A glutamate, flexible and negatively charged, sits among leucine, isoleucine and alanine side chains on a helical surface of Homeodomain-only protein. This amniote protein is the target for a 91-residue helical minibinder.

Target sequence: MSAETASGPTEDQVEILEYNFNKVDKHPDSTTLCLIAAEAGLSEEETQKWFKQRLAKWRRSEGLPSECRSVTD

Starting binder: SDDIEEDLRRLRAILAFVESFIRRVEEKRGKRASSRHIRRILEILRIAYDIYERLRRREGLSDREIIELIMLQRIYRRNERRLRELLEEAQ

Computed backbone of the complex, before any changes:
């Protein structure tokens, strides 16, 4: 398992991020994001990027459109 | 004022975050947080200590603010003690 590559969070870091996504807040404010980043040992930028991508993945798994909600008909 | 209220808001948020971590670890039977993870939480708690020290030294705190700081200090001490116990168990 090459979890230590520069391409993303390690397995342990993902576990921390997943807990916070599922149990705390799917879209945390800047204060909570900073604390989650510190807990995981990631930068705020990396943490914010992960949450954005994870939310998009969650929306797809729920059968929601990948496009913005307000596509004018 | 605004600086004091903002520092209090941050202090409350950090202490609540640490309490949530402790509760999470205590609820997981048979699985322990790594020592590295616990050390990161202790570093987060250190930020709370710095905020507390800045607030304690300020002039012009209201009675409500002083009472809250006393309560928050007690929470800080309890969290620190519990984290150090968890760290000892993880090593």
């Amino acid at each position: 398992m090459s979890a230590e590559t520069a391409s993303g969070p390690t397995e342990d870091q993902v576990e921390i991020l997943e807990y916070n996504f599922n149990k705390v807040d799917k879209h945390p404010d800047s204060t909570t994001l900073c604390l989650i980043a510190a807990e995981a040992g990631l930068s705020e930028e990396e943490t914010q990027k992960w949450f954005k991508q994870r939310l998009a993945k969650w929306r797809r798994s729920e059968g929601l459109p990948s496009e913005c909600r307000s596509v004018t008909d | 004022s605004d600086d004091i209220e903002e520092d209090l808001r941050r202090l409350r948020a950090i202490l609540a975050f640490v309490e949530s971590f402790i509760r999470r670890v205590e609820e997981k039977r048979g699985k322990r947080a790594s020592s590295r993870h616990i050390r990161r939480i202790l570093e987060i708690l250190r930020i709370a200590y710095d905020i507390y020290e800045r607030l304690r030294r300020r002039e012009g705190l209201s009675d409500r603010e002083i009472i809250e700081l006393i309560m928050l200090q007690r929470i800080y001490r309890r969290n620190e003690r519990r984290l150090r116990e968890l760290l000892e168990e993880a090593q």

All structures and binding effects here come from computation, not measurement, and may be mistaken. Each round makes substitutions in the template, the best binder so far. At the outset, the prediction cannot place the binder reliably on the target.

Problem: Phe17, in the binder's first helix, has no established contacts. What does F17K do?

Solution: It is predicted to bind worse. Trading an aromatic ring for a positive charge leaves the placement uncertain, so no contact explains the drop.

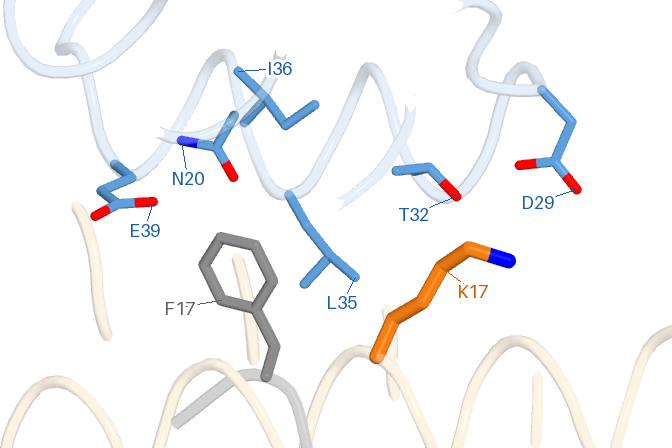
F17K near target Leu35, Ile36 and Glu39, with the old side chain gray, the new one orange and target residues blue. The close-ups each come from a single predicted structure, whose polar contacts are dashed; the description keeps to bonds found in a majority of the models.

Problem: Binder Arg24, on the same helix, also lacks a known partner. How does R24K fare?

Solution: It comes out behind in the prediction. Lysine keeps the charge but has fewer hydrogen-bond donors, though without a settled complex that explanation is a guess.

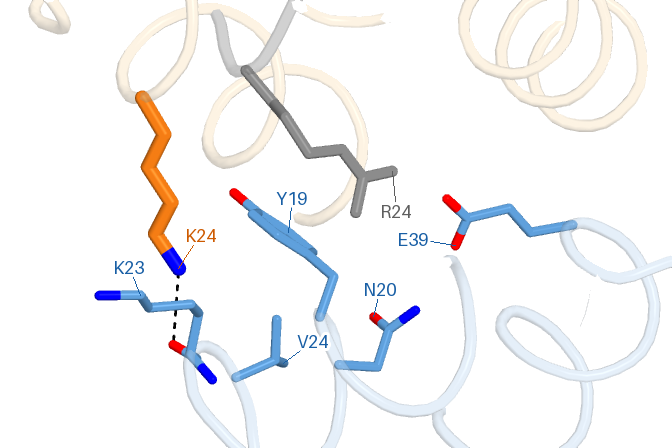
R24K with target Tyr19, Asn20 and Glu39.

Problem: His37 and Arg40, in the binder's second helix, have no defined contacts. What about H37N+R40Y?

Solution: The pair is predicted to bind more weakly. The binder's position stays unresolved, and the two effects cannot be separated.

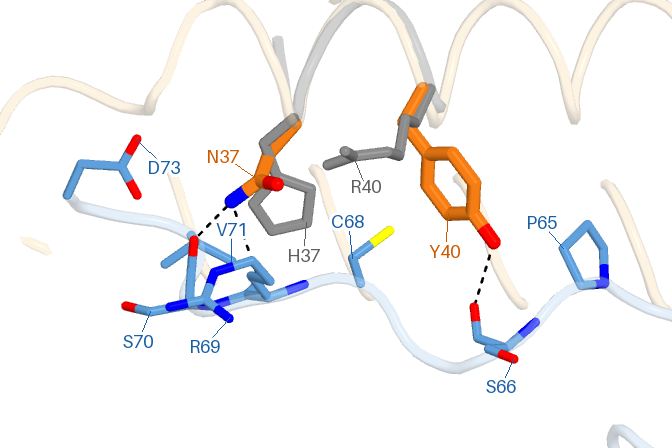
H37N+R40Y near target Cys68, Arg69 and Ser70, with the old binder laid onto the new pose.

Problem: What if all four of these unplaced binder residues change together, as F17Y+R24V+H37M+R40H?

Solution: The set is predicted to destabilize the complex. Again no dependable interface emerges to show why.

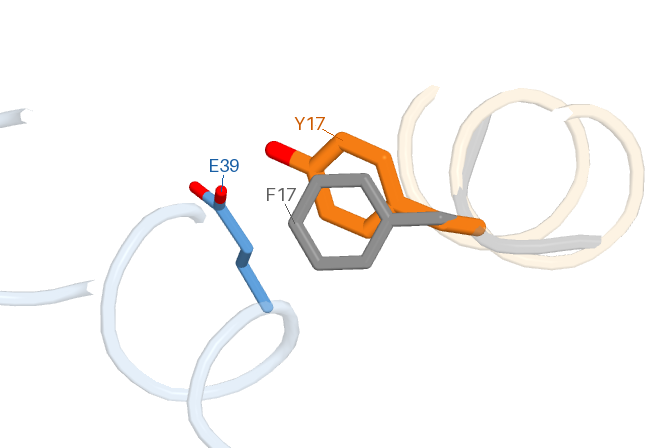
F17Y and target Glu39, with the old binder laid onto the new pose.

Problem: R24M gives binder Arg24, still without a known partner, a long uncharged replacement. What follows?

Solution: The variant is predicted to bind worse and remains unplaced. Since lysine also falls short, arginine may offer something beyond length or charge.

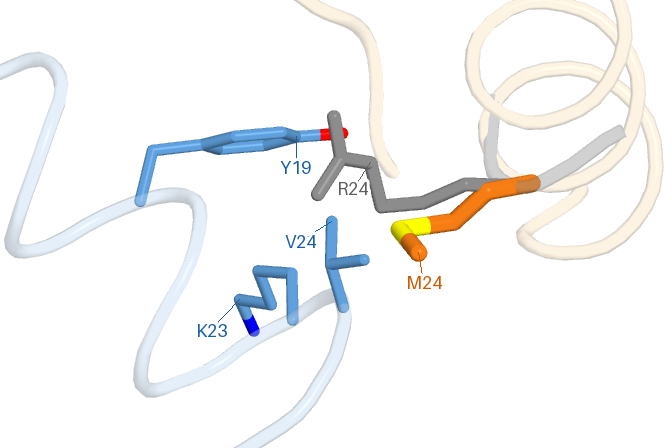
R24M near target Tyr19, Lys23 and Val24, with the old binder laid onto the new pose.

Problem: The contacts of binder Arg40 are likewise unknown. How does the hydrophobic R40L compare?

Solution: Leucine comes out behind in the prediction, with no trustworthy geometry to explain it. The starting binder remains the template.

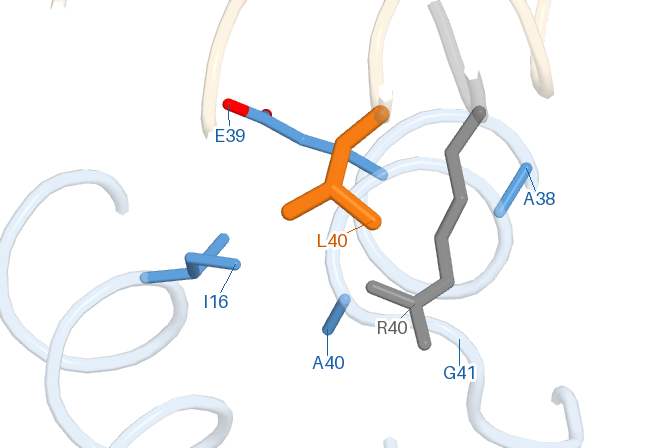
R40L with target Ile16, Glu39 and Ala40.

Problem: Ala13 in the binder's first helix and Arg36 in its second have no assigned partners. What does A13T+R36E do?

Solution: It is predicted to stabilize the complex and becomes the template, now with a well-defined interface. Binder Thr13 rests against target Thr31, while binder Glu36 makes no lasting contact. Threonine's extra bulk may help seat the helix, but the charge reversal could also matter.

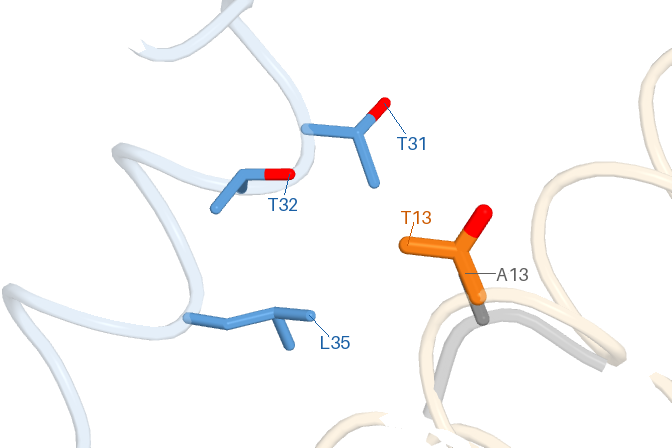
A13T with target Thr31, Thr32 and Leu35.

Problem: Binder Thr13 meets target Thr31, and binder Phe17 lies across target Leu35, Ile36 and Glu39. Binder His37 touches target Ile16 and hydrogen-bonds to Glu39. What happens with T13E+F17Y+H37Y?

Solution: The variant is predicted to bind far more weakly, and its placement becomes uncertain. Glutamate adds negative charge near an already acidic surface, and tyrosine may be too large at 37, but neither is tested alone.

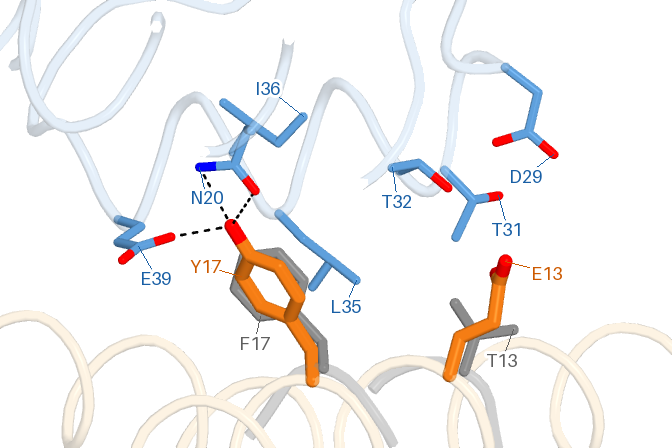
T13E and F17Y with target Thr31, Leu35, Ile36 and Glu39.

Problem: Binder Glu26, in the first helix, and Lys28, in the following loop, have no regular contact with the target. Does E26R+K28R matter?

Solution: Predicted binding is about the same, and the template stays. Neither arginine finds a partner, so the added positive charge probably goes unused.

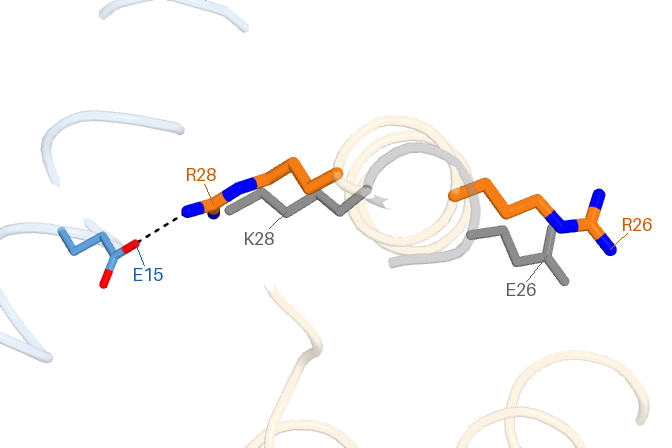
E26R+K28R with target Glu15.

Problem: Binder Arg24 leans on target Tyr19 and forms a salt bridge with Glu39. Binder Ile44 touches target Ala38 and Glu39, while binder Glu36 is free. What does R24D+E36H+I44F bring?

Solution: It is predicted to destabilize the complex severely, leaving no reliable arrangement. Aspartate would repel the glutamate that arginine attracts, and phenylalanine may fit poorly, so there is more than one suspect.

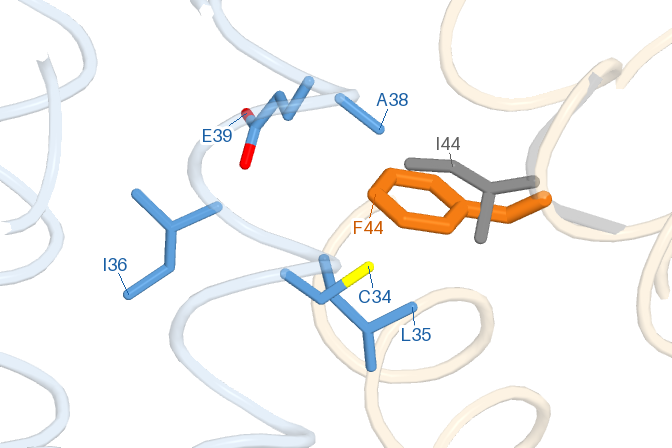
I44F near target Leu35, Ala38 and Glu39, with the variant laid onto the earlier design's pose.

Problem: Ser20, in the binder's first helix, holds no persistent contact. How does S20D fare?

Solution: It is predicted to bind more tightly and is carried forward. Binder Asp20 hydrogen-bonds to target Tyr19. The carboxylate reaches farther than serine and is a good acceptor for a tyrosine hydroxyl, which likely explains the gain from this single substitution.

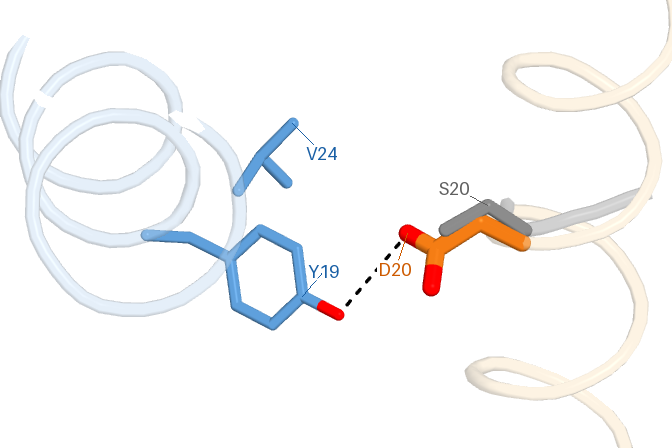
S20D with target Tyr19 and Val24.

Problem: Binder Arg9 grazes target Asp29, binder Phe21 brushes target Glu39, and binder Arg40 hydrogen-bonds to that glutamate's backbone. What about R9G+F21L+R40Y?

Solution: It comes out far behind in the prediction, and the interface is no longer well defined. Losing two arginines beside acidic residues may be costly, and glycine could also loosen the first helix.

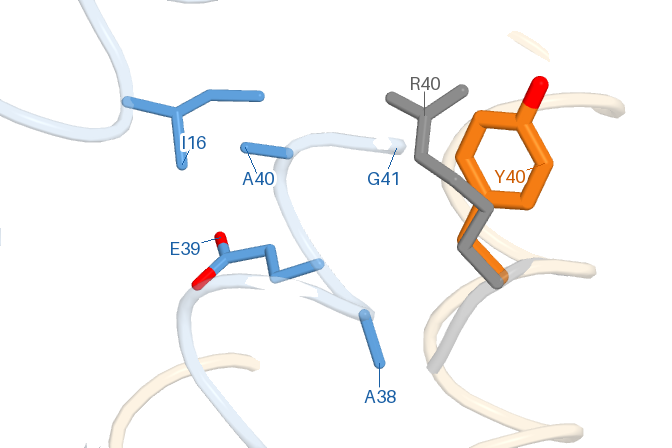
R40Y near target Ile16, Glu39 and Ala40, with the variant laid onto the earlier design's pose.

Problem: Binder Phe17 covers target Leu35, Ile36 and Glu39, while the binder's loop residue Arg58 has no lasting partner. What does F17H+R58S do?

Solution: It is predicted to bind worse. Binder His17 keeps target Leu35 and gains a hydrogen bond to Glu39, but no longer nestles against Ile36 or Glu39. Binder Ser58 makes no contact. The new bond may not repay the smaller ring's lost packing.

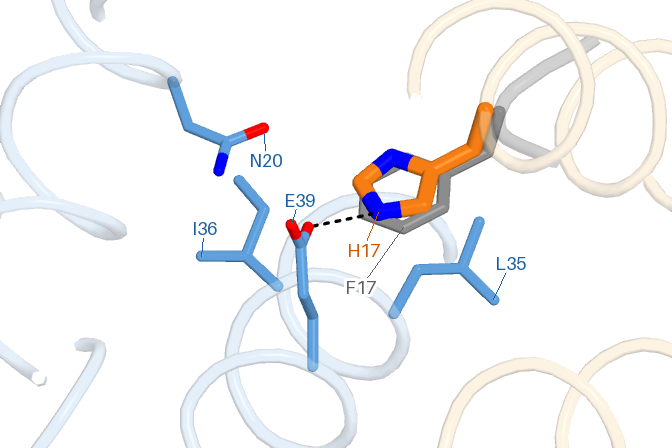
F17H with target Leu35, Ile36 and Glu39.

Problem: Binder Arg9 skims target Asp29, and binder Arg40 bonds to the backbone of target Glu39. Binder Phe17 and Ile44 both touch target Leu35 and Glu39, along with Ile36 and Ala38 respectively. How does R9M+F17Y+R40Q+I44M fare?

Solution: The set is predicted to bind much more weakly, with no settled placement. The same two arginines are gone again, a possible common cause, though four simultaneous changes prevent a firm assignment.

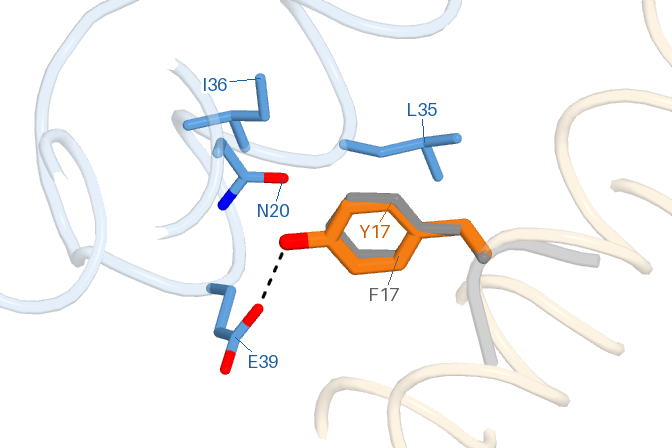
F17Y with target Asn20, Leu35, Ile36 and Glu39.

Problem: Binder Phe17 spans target Leu35, Ile36 and Glu39, binder Phe21 only just reaches Glu39, and Asp63 in the binder's third helix has no partner. What follows from F17Y+F21W+D63R?

Solution: The trio is predicted to stabilize the complex greatly and becomes the template. Binder Tyr17 keeps phenylalanine's contacts, and both it and Trp21 hydrogen-bond to target Glu39. Binder Arg63 stays unengaged. Meanwhile binder Arg24 gives up its salt bridge to target Glu39 and gains a hydrogen bond to Tyr19, and binder Lys31 loses a salt bridge to target Glu15.

Large rings bearing donors plausibly satisfy the carboxylate while preserving hydrophobic cover, although no one substitution can take the credit. The earlier losses involving F17Y may reflect its companions.

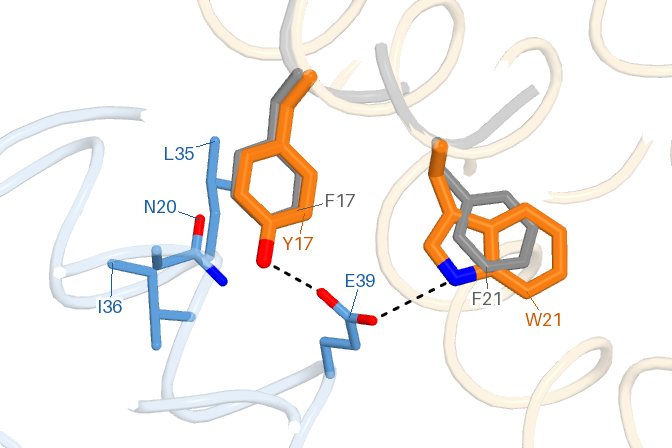
F17Y and F21W with target Leu35, Ile36 and Glu39.

Problem: Binder Ile14 touches target Leu35. Binder Glu5, Glu53 and Leu86, one in each helix, lack stable contacts. What does E5R+I14T+E53M+L86F do?

Solution: It comes out ahead in the prediction, and all four substitutions are kept. Binder Thr14 still meets target Leu35, and the others remain off the interface, so the contacts do not explain the gain. Removing negative charge might suit this acidic site.

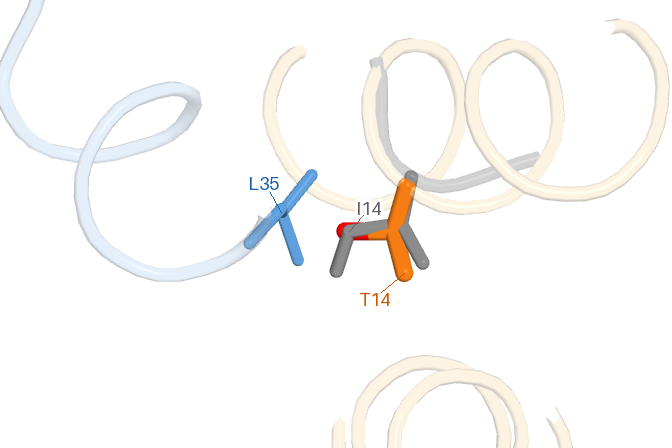
I14T with target Leu35.

Problem: Binder Ile41 sits against target Glu39, whereas binder Val25 and Arg64 have no steady partners. What about V25A+I41A+R64A?

Solution: The prediction is essentially unchanged, so the template stands. None of the alanines engages the target. Binder His37 loses its hold on target Glu39, and binder Trp21 swaps its hydrogen bond there for packing. At target Tyr19, binder Asp20 gains packing and binder Arg23 a hydrogen bond, perhaps offsetting the losses.

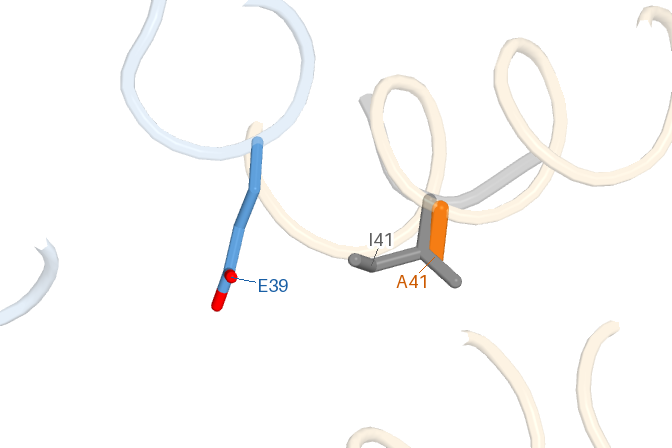
I41A with target Glu39.

Problem: Binder Arg9 now forms a salt bridge with target Asp29 and a hydrogen bond with Thr31, and binder Arg40 lies along target Glu39. How does R9P+R40Q compare?

Solution: It is predicted to bind far worse. Binder Pro9 loses both interactions, and binder Gln40 scarcely reaches target Glu39. Both substitutions remove positive charge near a carboxylate, and proline may also distort the helix.

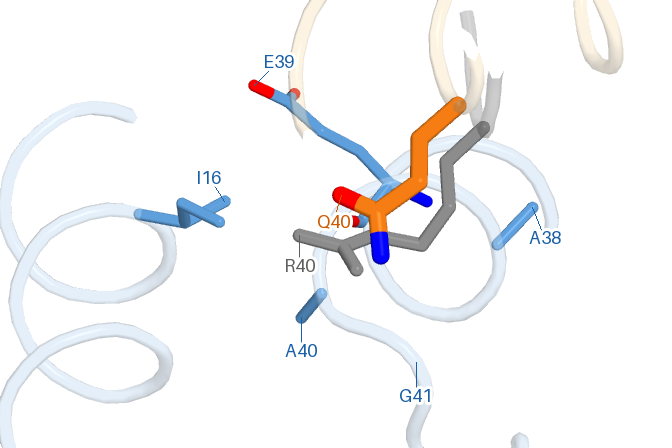
R40Q with target Ile16, Ala38, Glu39 and Ala40.

Problem: Binder Ile44 fits against target Leu35, Ala38 and Glu39. What does I44F do alone?

Solution: It is predicted to destabilize the complex sharply. Binder Phe44 retains target Leu35 and Ala38 but loses Glu39. A broad, rigid ring probably suits this spot less well than a compact branched chain, which may also have contributed to the tenth round's result.

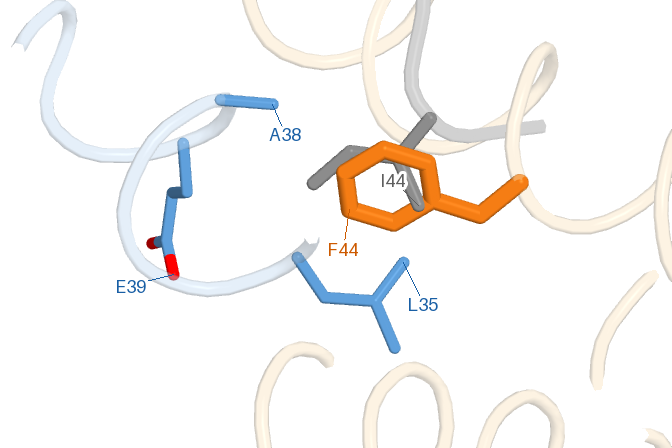
I44F with target Leu35, Ala38 and Glu39.

The best design is the template from the sixteenth round, carrying E5R+A13T+I14T+F17Y+S20D+F21W+R36E+E53M+D63R+L86F. It is predicted to bind far better than the starting binder, through a confidently modelled interface.

Final binder: SDDIREDLRRLRTTLAYVEDWIRRVEEKRGKRASSEHIRRILEILRIAYDIYMRLRRREGLSRREIIELIMLQRIYRRNERRLREFLEEAQ

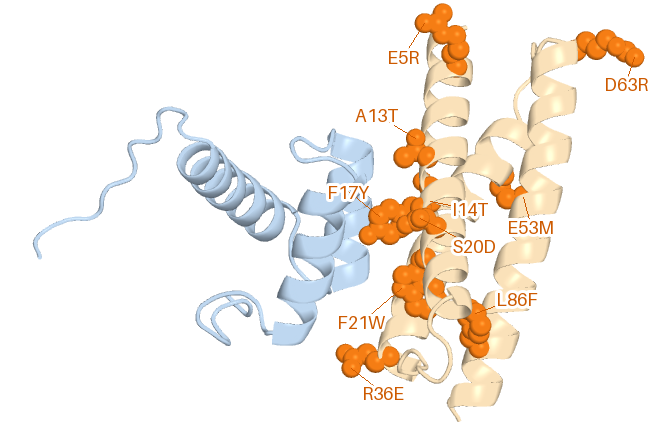
The final complex, with the target pale blue, the binder pale orange and side chains that differ from the start as orange spheres.

The predictions favor a binder that surrounds target Glu39 with both hydrogen-bond donors and nonpolar surface. Binder Tyr17, Trp21 and His37 supply the bonds, with Arg40, Ile41 and Ile44 lying alongside, though position 41 appears more forgiving. They also favor covering the neighboring hydrophobic patch: a large aromatic at binder position 17 over target Leu35 and Ile36, threonine at 14 beside Leu35, and isoleucine at 44 against Leu35 and Ala38.

At the edges, the preferred binder offers target Tyr19 an aspartate at 20 and an arginine at 24. Binder Arg9 pairs with target Asp29 and bonds to Thr31, which binder Arg10 and Thr13 also touch.

The predictions argue against phenylalanine at binder position 44 and, more tentatively, against a smaller ring at 17, acidic residues at 13 or 24, and removing the arginines at 9 and 40. Those latter warnings rest largely on combined substitutions.